# Side-chain replacements in a minibinder for UPF0102 protein A3729_02680

The target is UPF0102 protein A3729_02680, from Oceanospirillales.

Target sequence: MLSKGLAYEQIAEKYLRTQGLKSITNNYRSKFGEIDLIMGDKNTLVFIEVRYRARNNYGIAAETVTPHKQKKIIKTASIFLSHKKLWNMPCRFDVISISQKENSLSEQIHWHKAAFDASY

Starting minibinder sequence: PRPGESEEERQRRQRRHFVHAIAEAAVEALTYMAHKKGKTGGLRAYLRRLLAAETPAEFEAVLRQILERFGITEEDKEDYLL

Backbone model:
């Protein structure tokens, strides 16, 4: 198994597909970082970071992407846009936070649309 | 998002930041590739122009000039941008 992160990425992708998003690329990598999921929401490109939140890890800090990680994601997204010649497509950056419900085998998914943008 | 900013304005602002981000990333790669080709004369001036790009069209135009001037191929570009 590559990592628990890969398994959670698959869960997030399946959930987002049920919400109407279409898969474009998974685990897009550049010299500077990686993007867990790239999906389409109608005419908008959505760059998605998937995070796992342990049951005993409560609070907003566990669900936020650090400025350092945001910079890496933004650089990688710009390379994607350049390579695919998609500069003019509207874009947003989403975060999916996954946690296990207490006393359950099911996951709880929190979808933070437009969690950050390329303005930093 | 900023208060009072339309979606169109947000996308334009974000696009400018994307251009700055890829220009910064490209400077390191282009410097390495130009040295590898043994052609570095005037490189700094071209890189300054690349960093000054405000739109994707400006970035692409300057990048094309750099690639041509310094003998950098699409194969070289793929090796260092991916």
């Amino acid at each position: 198994m590559l990592s628990k992160g890969l398994a959670y990425e698959q869960i997030a992708e399946k959930y987002l597909r049920t919400q109407g998003l279409k898969s474009i690329t998974n685990n897009y990598r550049s010299k500077f970082g990686e993007i867990d999921l790239i999906m389409g929401d109608k005419n908008t490109l959505v760059f998605i970071e998937v995070r796992y939140r342990a049951r005993n890890n409560y609070g907003i800090a566990a669900e936020t992407v650090t400025p350092h990680k945001q910079k890496k994601i933004i650089k990688t997204a710009s390379i994607f846009l350049s390579h695919k010649k998609l500069w003019n497509m509207p874009c947003r950056f989403d975060v999916i936070s996954i946690s296990q419900k207490e006393n359950s085998l099911s996951e709880q998914i929190h979808w933070h649309k437009a969690a950050f943008d390329a303005s930093y | 998002p900023r208060p009072g900013e339309s979606e169109e304005e947000r996308q334009r602002r974000q696009r400018r930041h994307f251009v700055h981000a890829i220009a910064e990333a490209a400077v390191e790669a282009l410097t390495y590739m130009a040295h590898k080709k043994g052609k570095t004369g005037g490189l700094r001036a071209y890189l300054r122009r690349l960093l000054a790009a405000e739109t994707p069209a400006e970035f692409e135009a300057v990048l094309r000039q750099i690639l041509e001037r310094f003998g950098i191929t699409e194969e070289d570009k793929e090796d260092y941008l991916l």

Every structure and binding outcome here is computed, and nothing has been measured.

1. We begin with the starting design as our reference, the best design so far, and change binder glutamine 11 to arginine. The result is a large predicted loss. From helix 1, Gln11 rests against target Pro90 and hydrogen-bonds to the backbone of target Cys91. With arginine, the binder cannot be placed reliably, perhaps because the longer, charged side chain cannot make that close backbone contact.

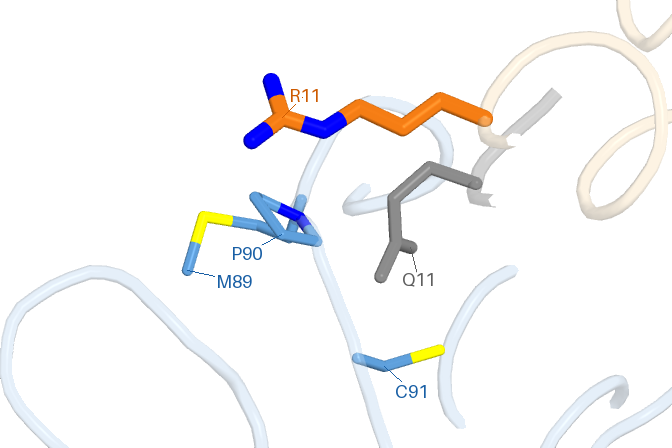
Glutamine 11 to arginine near target Pro90 and Cys91, with the old side chain in gray, the new one in orange and target residues in blue. Throughout, dashed lines are the polar contacts of just the one model drawn; some don't hold up in repeat predictions, and the text doesn't count them.

2. At the same position, we take glutamine 11 to phenylalanine. It comes out far behind in the prediction, with no trustworthy arrangement of the complex. An aromatic ring could in principle lie against target Pro90, but it has no amide to offer the backbone of target Cys91, which may be the problem.

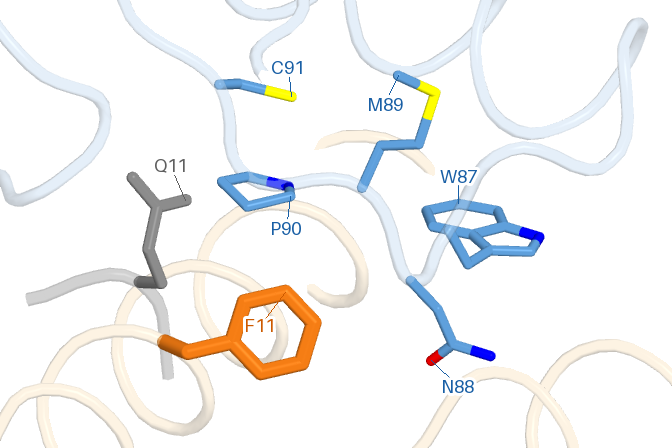
Glutamine 11 to phenylalanine, with target residues Trp87 through Cys91.

3. Farther along helix 1, we change alanine 25 to phenylalanine. Predicted binding is sharply reduced. The methyl group of Ala25 sits against target Phe32, and with a ring in its place the binder's position becomes uncertain. Pairing two aromatics can be favorable, but here there is probably too little room.

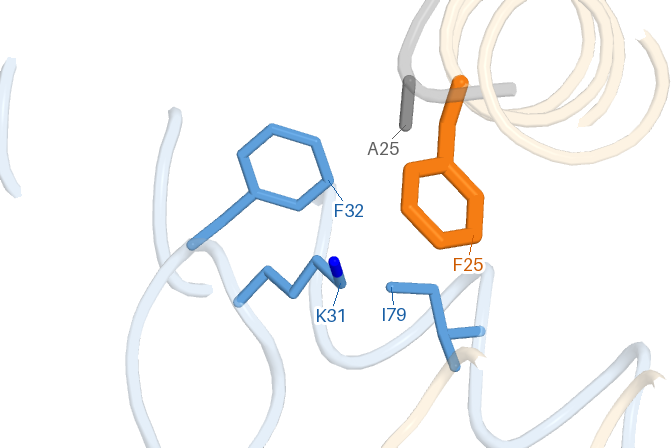
Alanine 25 to phenylalanine beside target Lys31, Phe32 and Ile79.

4. Next comes glutamine 11 to glutamate, a predicted loss. Glutamate has nearly the same shape, yet it only grazes target Pro90 and loses the bond to target Cys91. Binder Arg13 also loses its salt bridge to target Asp117, while contact with target Lys75 shifts from binder Ala21 to Ala25. Taken together, the three replacements suggest that this site needs both glutamine's size and its neutral amide.

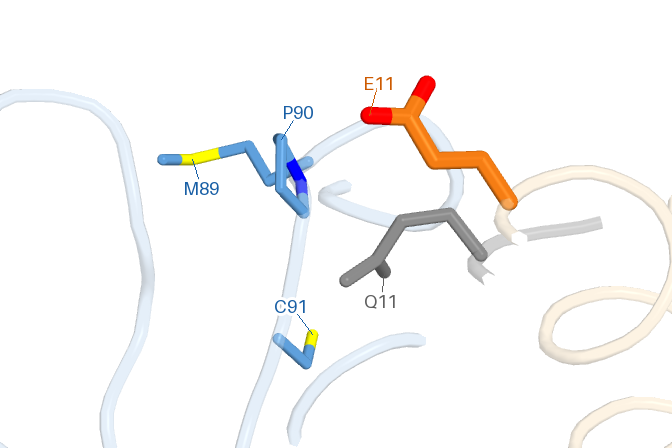
Glutamine 11 to glutamate near target Met89, Pro90 and Cys91.

5. Changing histidine 17 to arginine, also in helix 1, puts the design behind in the prediction. Arginine keeps histidine's contacts with target Ala118 and Ser119 and reaches target Tyr120 too, and binder Ala25 picks up target Lys75. However, binder Gln14 loses both its packing and its backbone hydrogen bond with target Ala118. That cost to a neighbor may outweigh the additions.

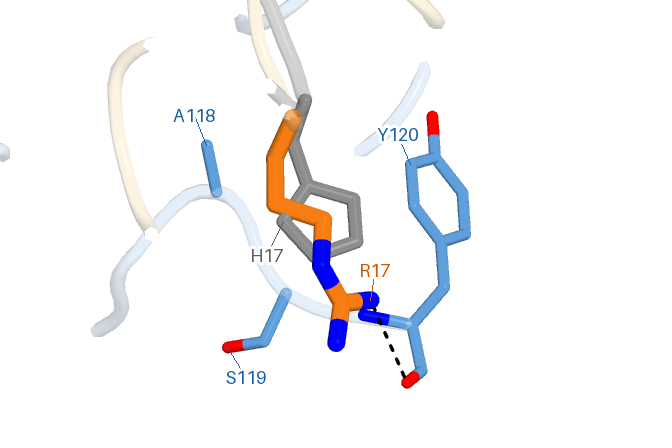
Histidine 17 to arginine alongside target Ala118, Ser119 and Tyr120.

6. We move to helix 3 and change glutamate 60 to asparagine. Predicted binding is reduced. Glu60 only brushes target Ser82 and Trp87, and the shorter, neutral asparagine makes no lasting contact at all. The reach or charge of the carboxylate may matter more than so light a touch suggests.

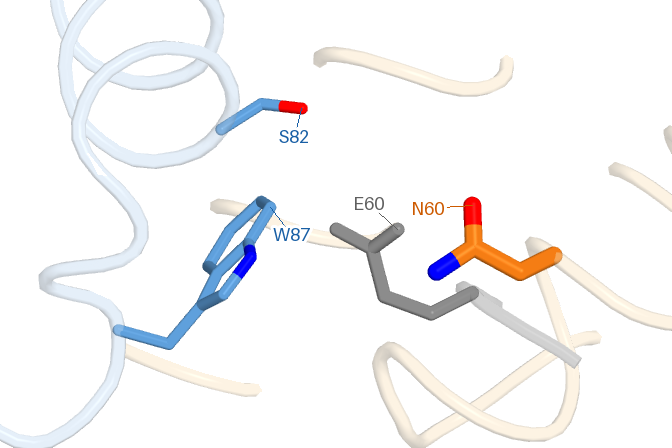
Glutamate 60 to asparagine, with target Ser82 and Trp87.

7. In the binder's opening loop, proline 1 to arginine leaves predicted binding essentially unchanged. A faint contact with target Asp117 gives way to a hydrogen bond to the backbone of target Ala114. Chain ends tend to be mobile, so the bond may do little more than pay for holding this one still. We keep proline.

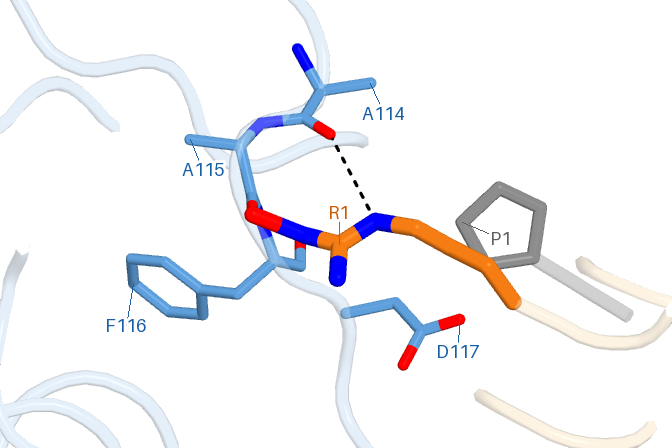
Proline 1 to arginine near target residues Ala114 through Asp117.

8. Back in helix 1, we change isoleucine 22 to alanine, and it comes out ahead in the prediction. Ile22 lies against target Ser78, Ile79 and Trp87. Alanine retains the tryptophan contact, and its backbone now hydrogen-bonds to target Ser78. Binder Val19 also meets target Trp87, and binder Ala25 meets target Lys75 and Ile79, although binder Leu82 lets go of target His83. Removing bulk seems to let the helix settle closer. This design becomes the reference.

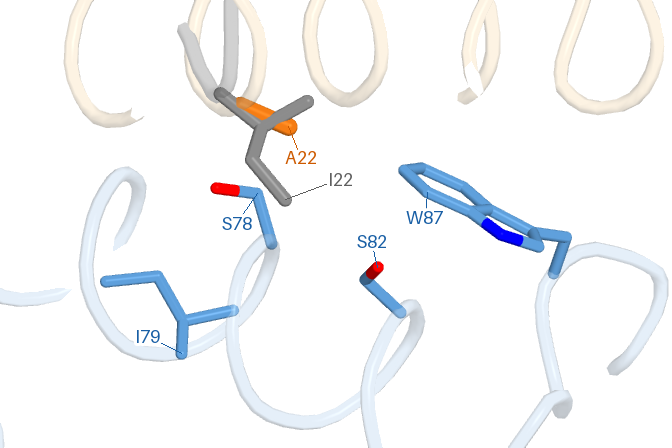
Isoleucine 22 to alanine among target Ser78, Ile79, Ser82 and Trp87.

9. From there we take alanine 22 to glutamine, for a large predicted loss. Where alanine sits close to target Ser78 and Trp87, glutamine gives no dependable complex to inspect. Both larger side chains, one hydrophobic and one polar, trail alanine, which points to size as the likely constraint.

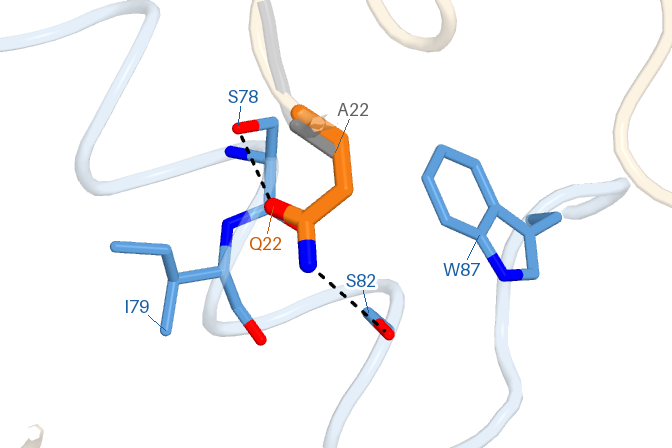
Alanine 22 to glutamine among target Ser78, Ile79, Ser82 and Trp87.

10. This round changes arginine 15 to aspartate in helix 1. Predicted binding is greatly reduced. Arg15 hydrogen-bonds to the backbone of target Trp87, and the variant has no convincing placement on the target. Aspartate is much shorter, carries the opposite charge and cannot donate a hydrogen bond to a backbone carbonyl. Any of these differences could contribute.

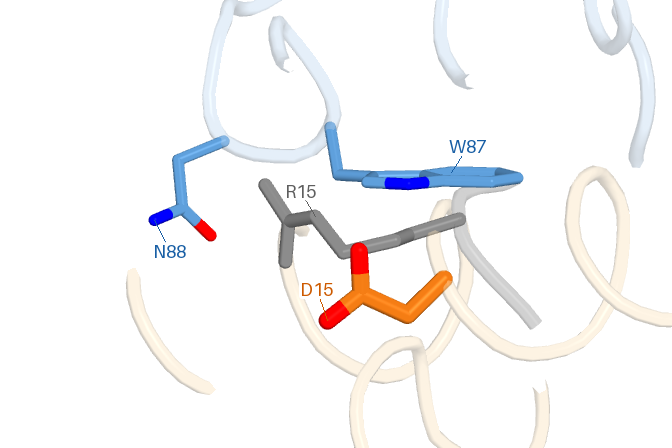
Arginine 15 to aspartate beside target Trp87 and Asn88.

11. One helical turn along, we change phenylalanine 18 to leucine and see a large predicted gain. Phe18 touches target Ile74, Ser78, Leu81, Cys91, Phe93 and Ala118. Of these, leucine keeps only Ser78, Leu81 and Ala118, so the contacts alone do not explain the result. One possibility is that the rigid ring crowds this largely hydrophobic site, while leucine fits without strain. Leu18 joins Ala22 in the reference.

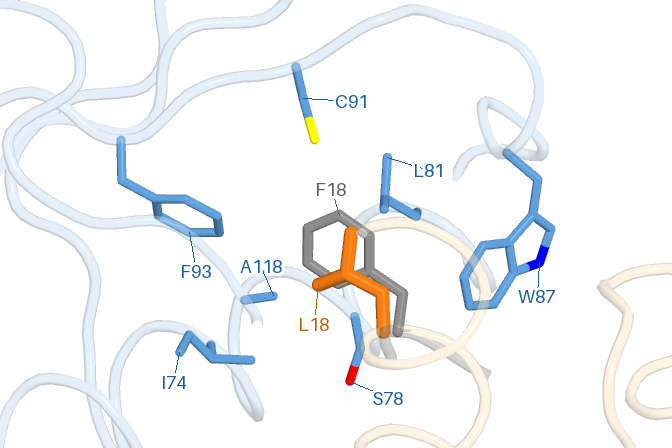
Phenylalanine 18 to leucine, with target Ile74, Ser78, Leu81, Cys91, Phe93 and Ala118.

12. On this background we repeat histidine 17 to arginine. Predicted binding is about unchanged. His17 now touches target Tyr120 as well as Ala118 and Ser119, whereas arginine touches only the last two. Unlike in round 5, binder Gln14 gives up nothing, which may be why the same replacement is now tolerated. Histidine stays.

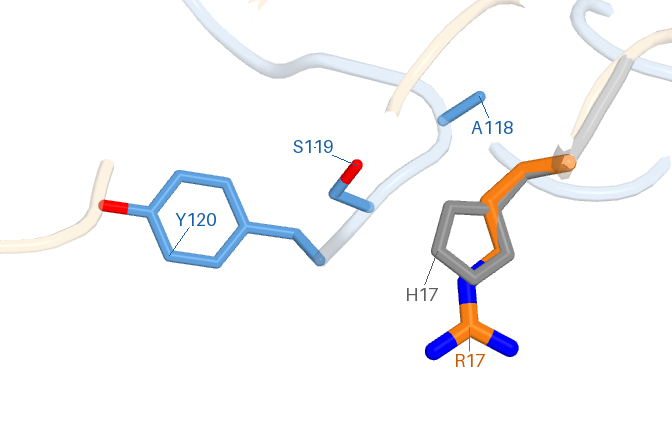
Histidine 17 to arginine near target Ala118, Ser119 and Tyr120.

13. Valine 19 to tyrosine, again in helix 1, comes out far behind in the prediction. Both side chains lean on target Trp87, but helix 3 suffers: binder Phe59 loses its contact with that tryptophan, and binder Glu60 loses the hydrogen bonds it now makes to target Ser82 and Trp87. A new contact between binder Leu81 and target His83 does not compensate. The larger ring plausibly displaces the tryptophan's other partners.

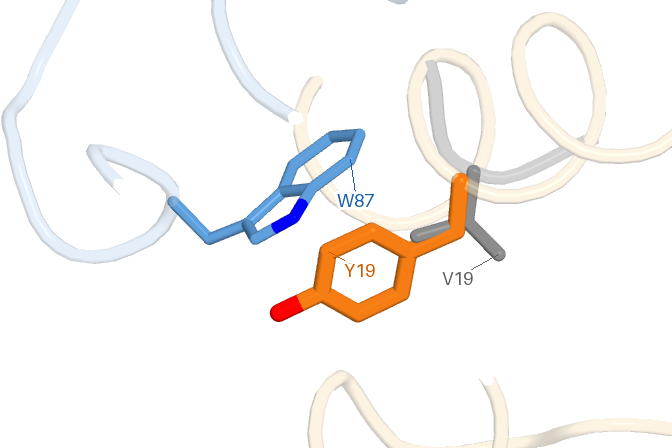
Valine 19 to tyrosine next to target Trp87.

14. In helix 3 itself, glutamate 60 to arginine brings a predicted loss. Glu60 hydrogen-bonds to target Ser82 and Trp87 and lies against the latter. Arginine holds on to neither, and binder Phe59 again parts from the tryptophan. Together with round 6, this suggests that a carboxylate of glutamate's length is well placed to accept bonds from the serine hydroxyl and the indole NH.

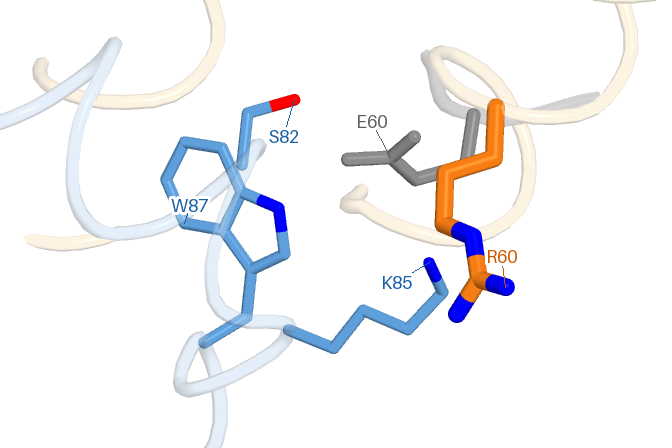
Glutamate 60 to arginine, with target Ser82, Lys85 and Trp87.

15. We turn to helix 4 and change glutamate 78 to tyrosine. Predicted binding is improved. Glu78 has no consistent partner on the target, whereas tyrosine lies against target Ile79 and His83 and hydrogen-bonds to target Ser82 and the His83 backbone. A ring tipped with a hydroxyl seems suited to this partly hydrophobic, partly polar patch. Salt bridges also appear from binder Glu24 to target Lys75 and from binder Glu74 to target Lys85. Binder Leu81 trades contact with target Ser30 for a backbone-to-backbone bond with target Lys31, and binder Glu60 stops packing against target Trp87. We carry Tyr78 into the reference.

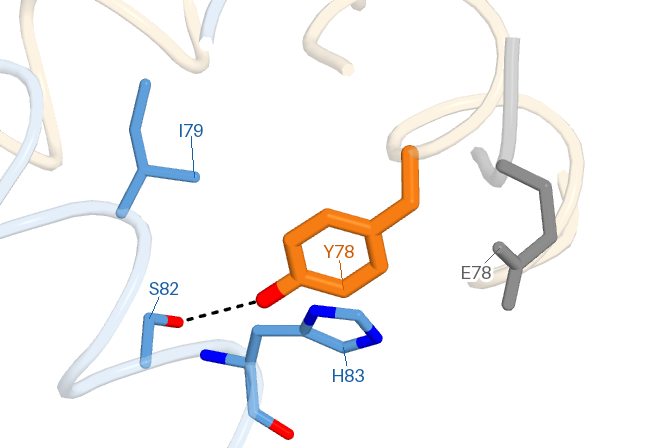
Glutamate 78 to tyrosine beside target Ile79, Ser82 and His83.

16. Returning to helix 1, we change alanine 21 to phenylalanine, which comes out roughly level in the prediction. Ala21 only skims target Ile74, Lys75 and Ser78. The ring settles against target Ile74, Lys75 and Tyr120, and binder His20 also reaches that tyrosine, but the salt bridge from binder Glu74 to target Lys85 disappears. These effects may cancel, and we retain alanine.

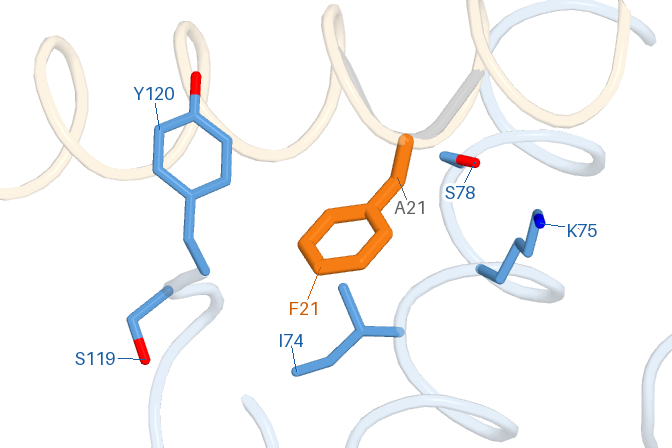
Alanine 21 to phenylalanine near target Ile74, Lys75, Ser78 and Tyr120.

17. Arginine 2 to valine, in the opening loop, gives no clear predicted gain or loss. Arg2 makes only glancing contact with target Ser119, and valine makes none that persists. As in round 7, this end of the binder appears to contribute little. The reference keeps arginine.

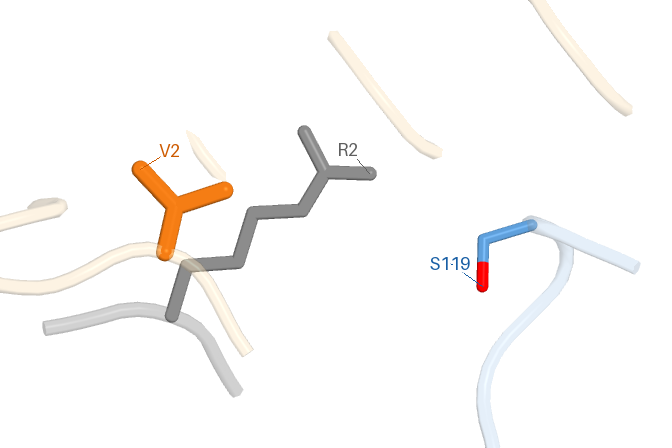
Arginine 2 to valine, with target Ser119.

18. Now we take alanine 21 to threonine, and predicted binding is practically unchanged. Threonine firms up alanine's light contacts with target Ile74, Lys75 and Ser78. Meanwhile, target Lys75 loses its salt bridge with binder Glu24 and its contact with binder Ala25, and binder Glu60 loses its bond to target Ser82. Extra local packing again seems offset elsewhere, and Ala21 remains.

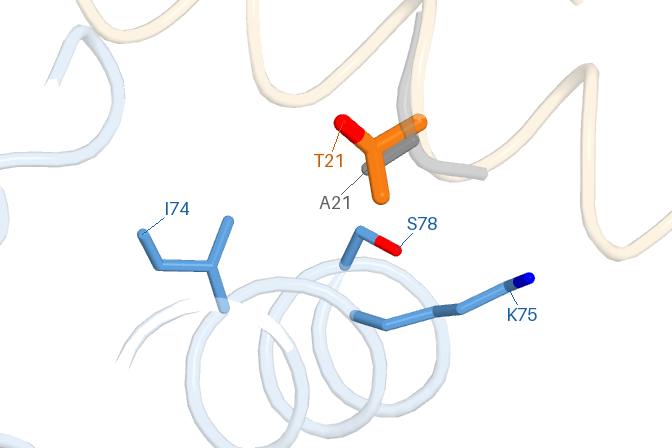
Alanine 21 to threonine beside target Ile74, Lys75 and Ser78.

19. In helix 4, tyrosine 78 to asparagine comes out about even in the prediction. Tyrosine's packing and hydrogen bonds shrink to a slight touch on target His83. Binder Glu74 loses its salt bridge to target Lys85, while binder Glu60 regains its packing against target Trp87. The contacts do not account for so little change. Since two very different neutral residues fare alike, the predicted gain in round 15 may owe much to removing glutamate's charge. Tyr78 stays in the reference.

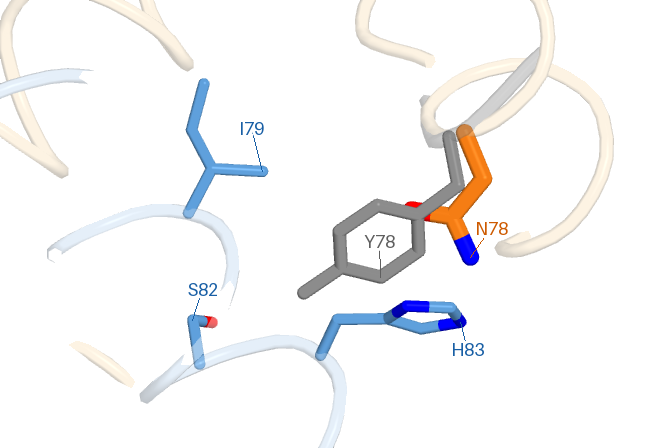
Tyrosine 78 to asparagine near target Ile79, Ser82 and His83.

The best design of the series combines isoleucine 22 to alanine, phenylalanine 18 to leucine and glutamate 78 to tyrosine. It comes out far ahead of the start in the prediction, and its interface is modelled with confidence.

Final sequence: PRPGESEEERQRRQRRHLVHAAAEAAVEALTYMAHKKGKTGGLRAYLRRLLAAETPAEFEAVLRQILERFGITEEDKYDYLL

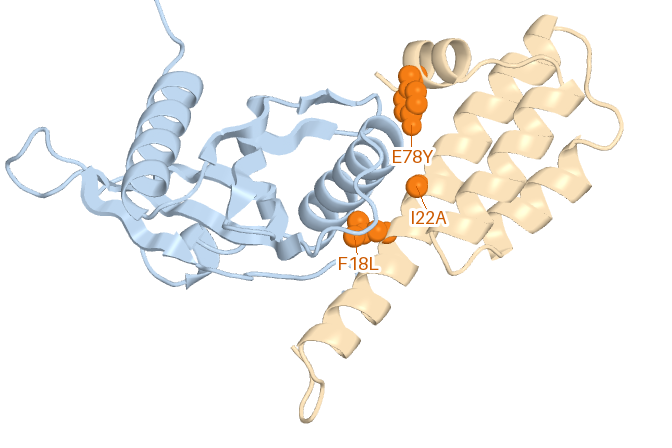
The whole final complex, with the target in pale blue, the binder in pale orange and the side chains that differ from the start as orange spheres.

So what does this target want from a binder? The predictions favor a closely seated helix 1, with binder Gln11, Gln14 and Arg15 hydrogen-bonding to the target backbone at Cys91, Ala118 and Trp87. Along that helix they prefer modest hydrophobic side chains: leucine at 18, valine at 19 and alanine at 22 and 25. From helix 3, they favor Glu60 bonding to target Ser82 and Trp87, with binder Phe59 against the same tryptophan. At binder position 78, neutral tyrosine or asparagine appears preferable to glutamate. Binder positions 1, 2 and 21 tolerate the replacements tried, while arginine at 17 depends on its background.

The predictions argue against replacing binder Gln11, reversing the charge at 15, giving up the carboxylate at 60, or placing bulky side chains at 18, 19, 22 and 25. Above all, they favor side chains small enough to let the helix sit close while its polar anchors stay in place.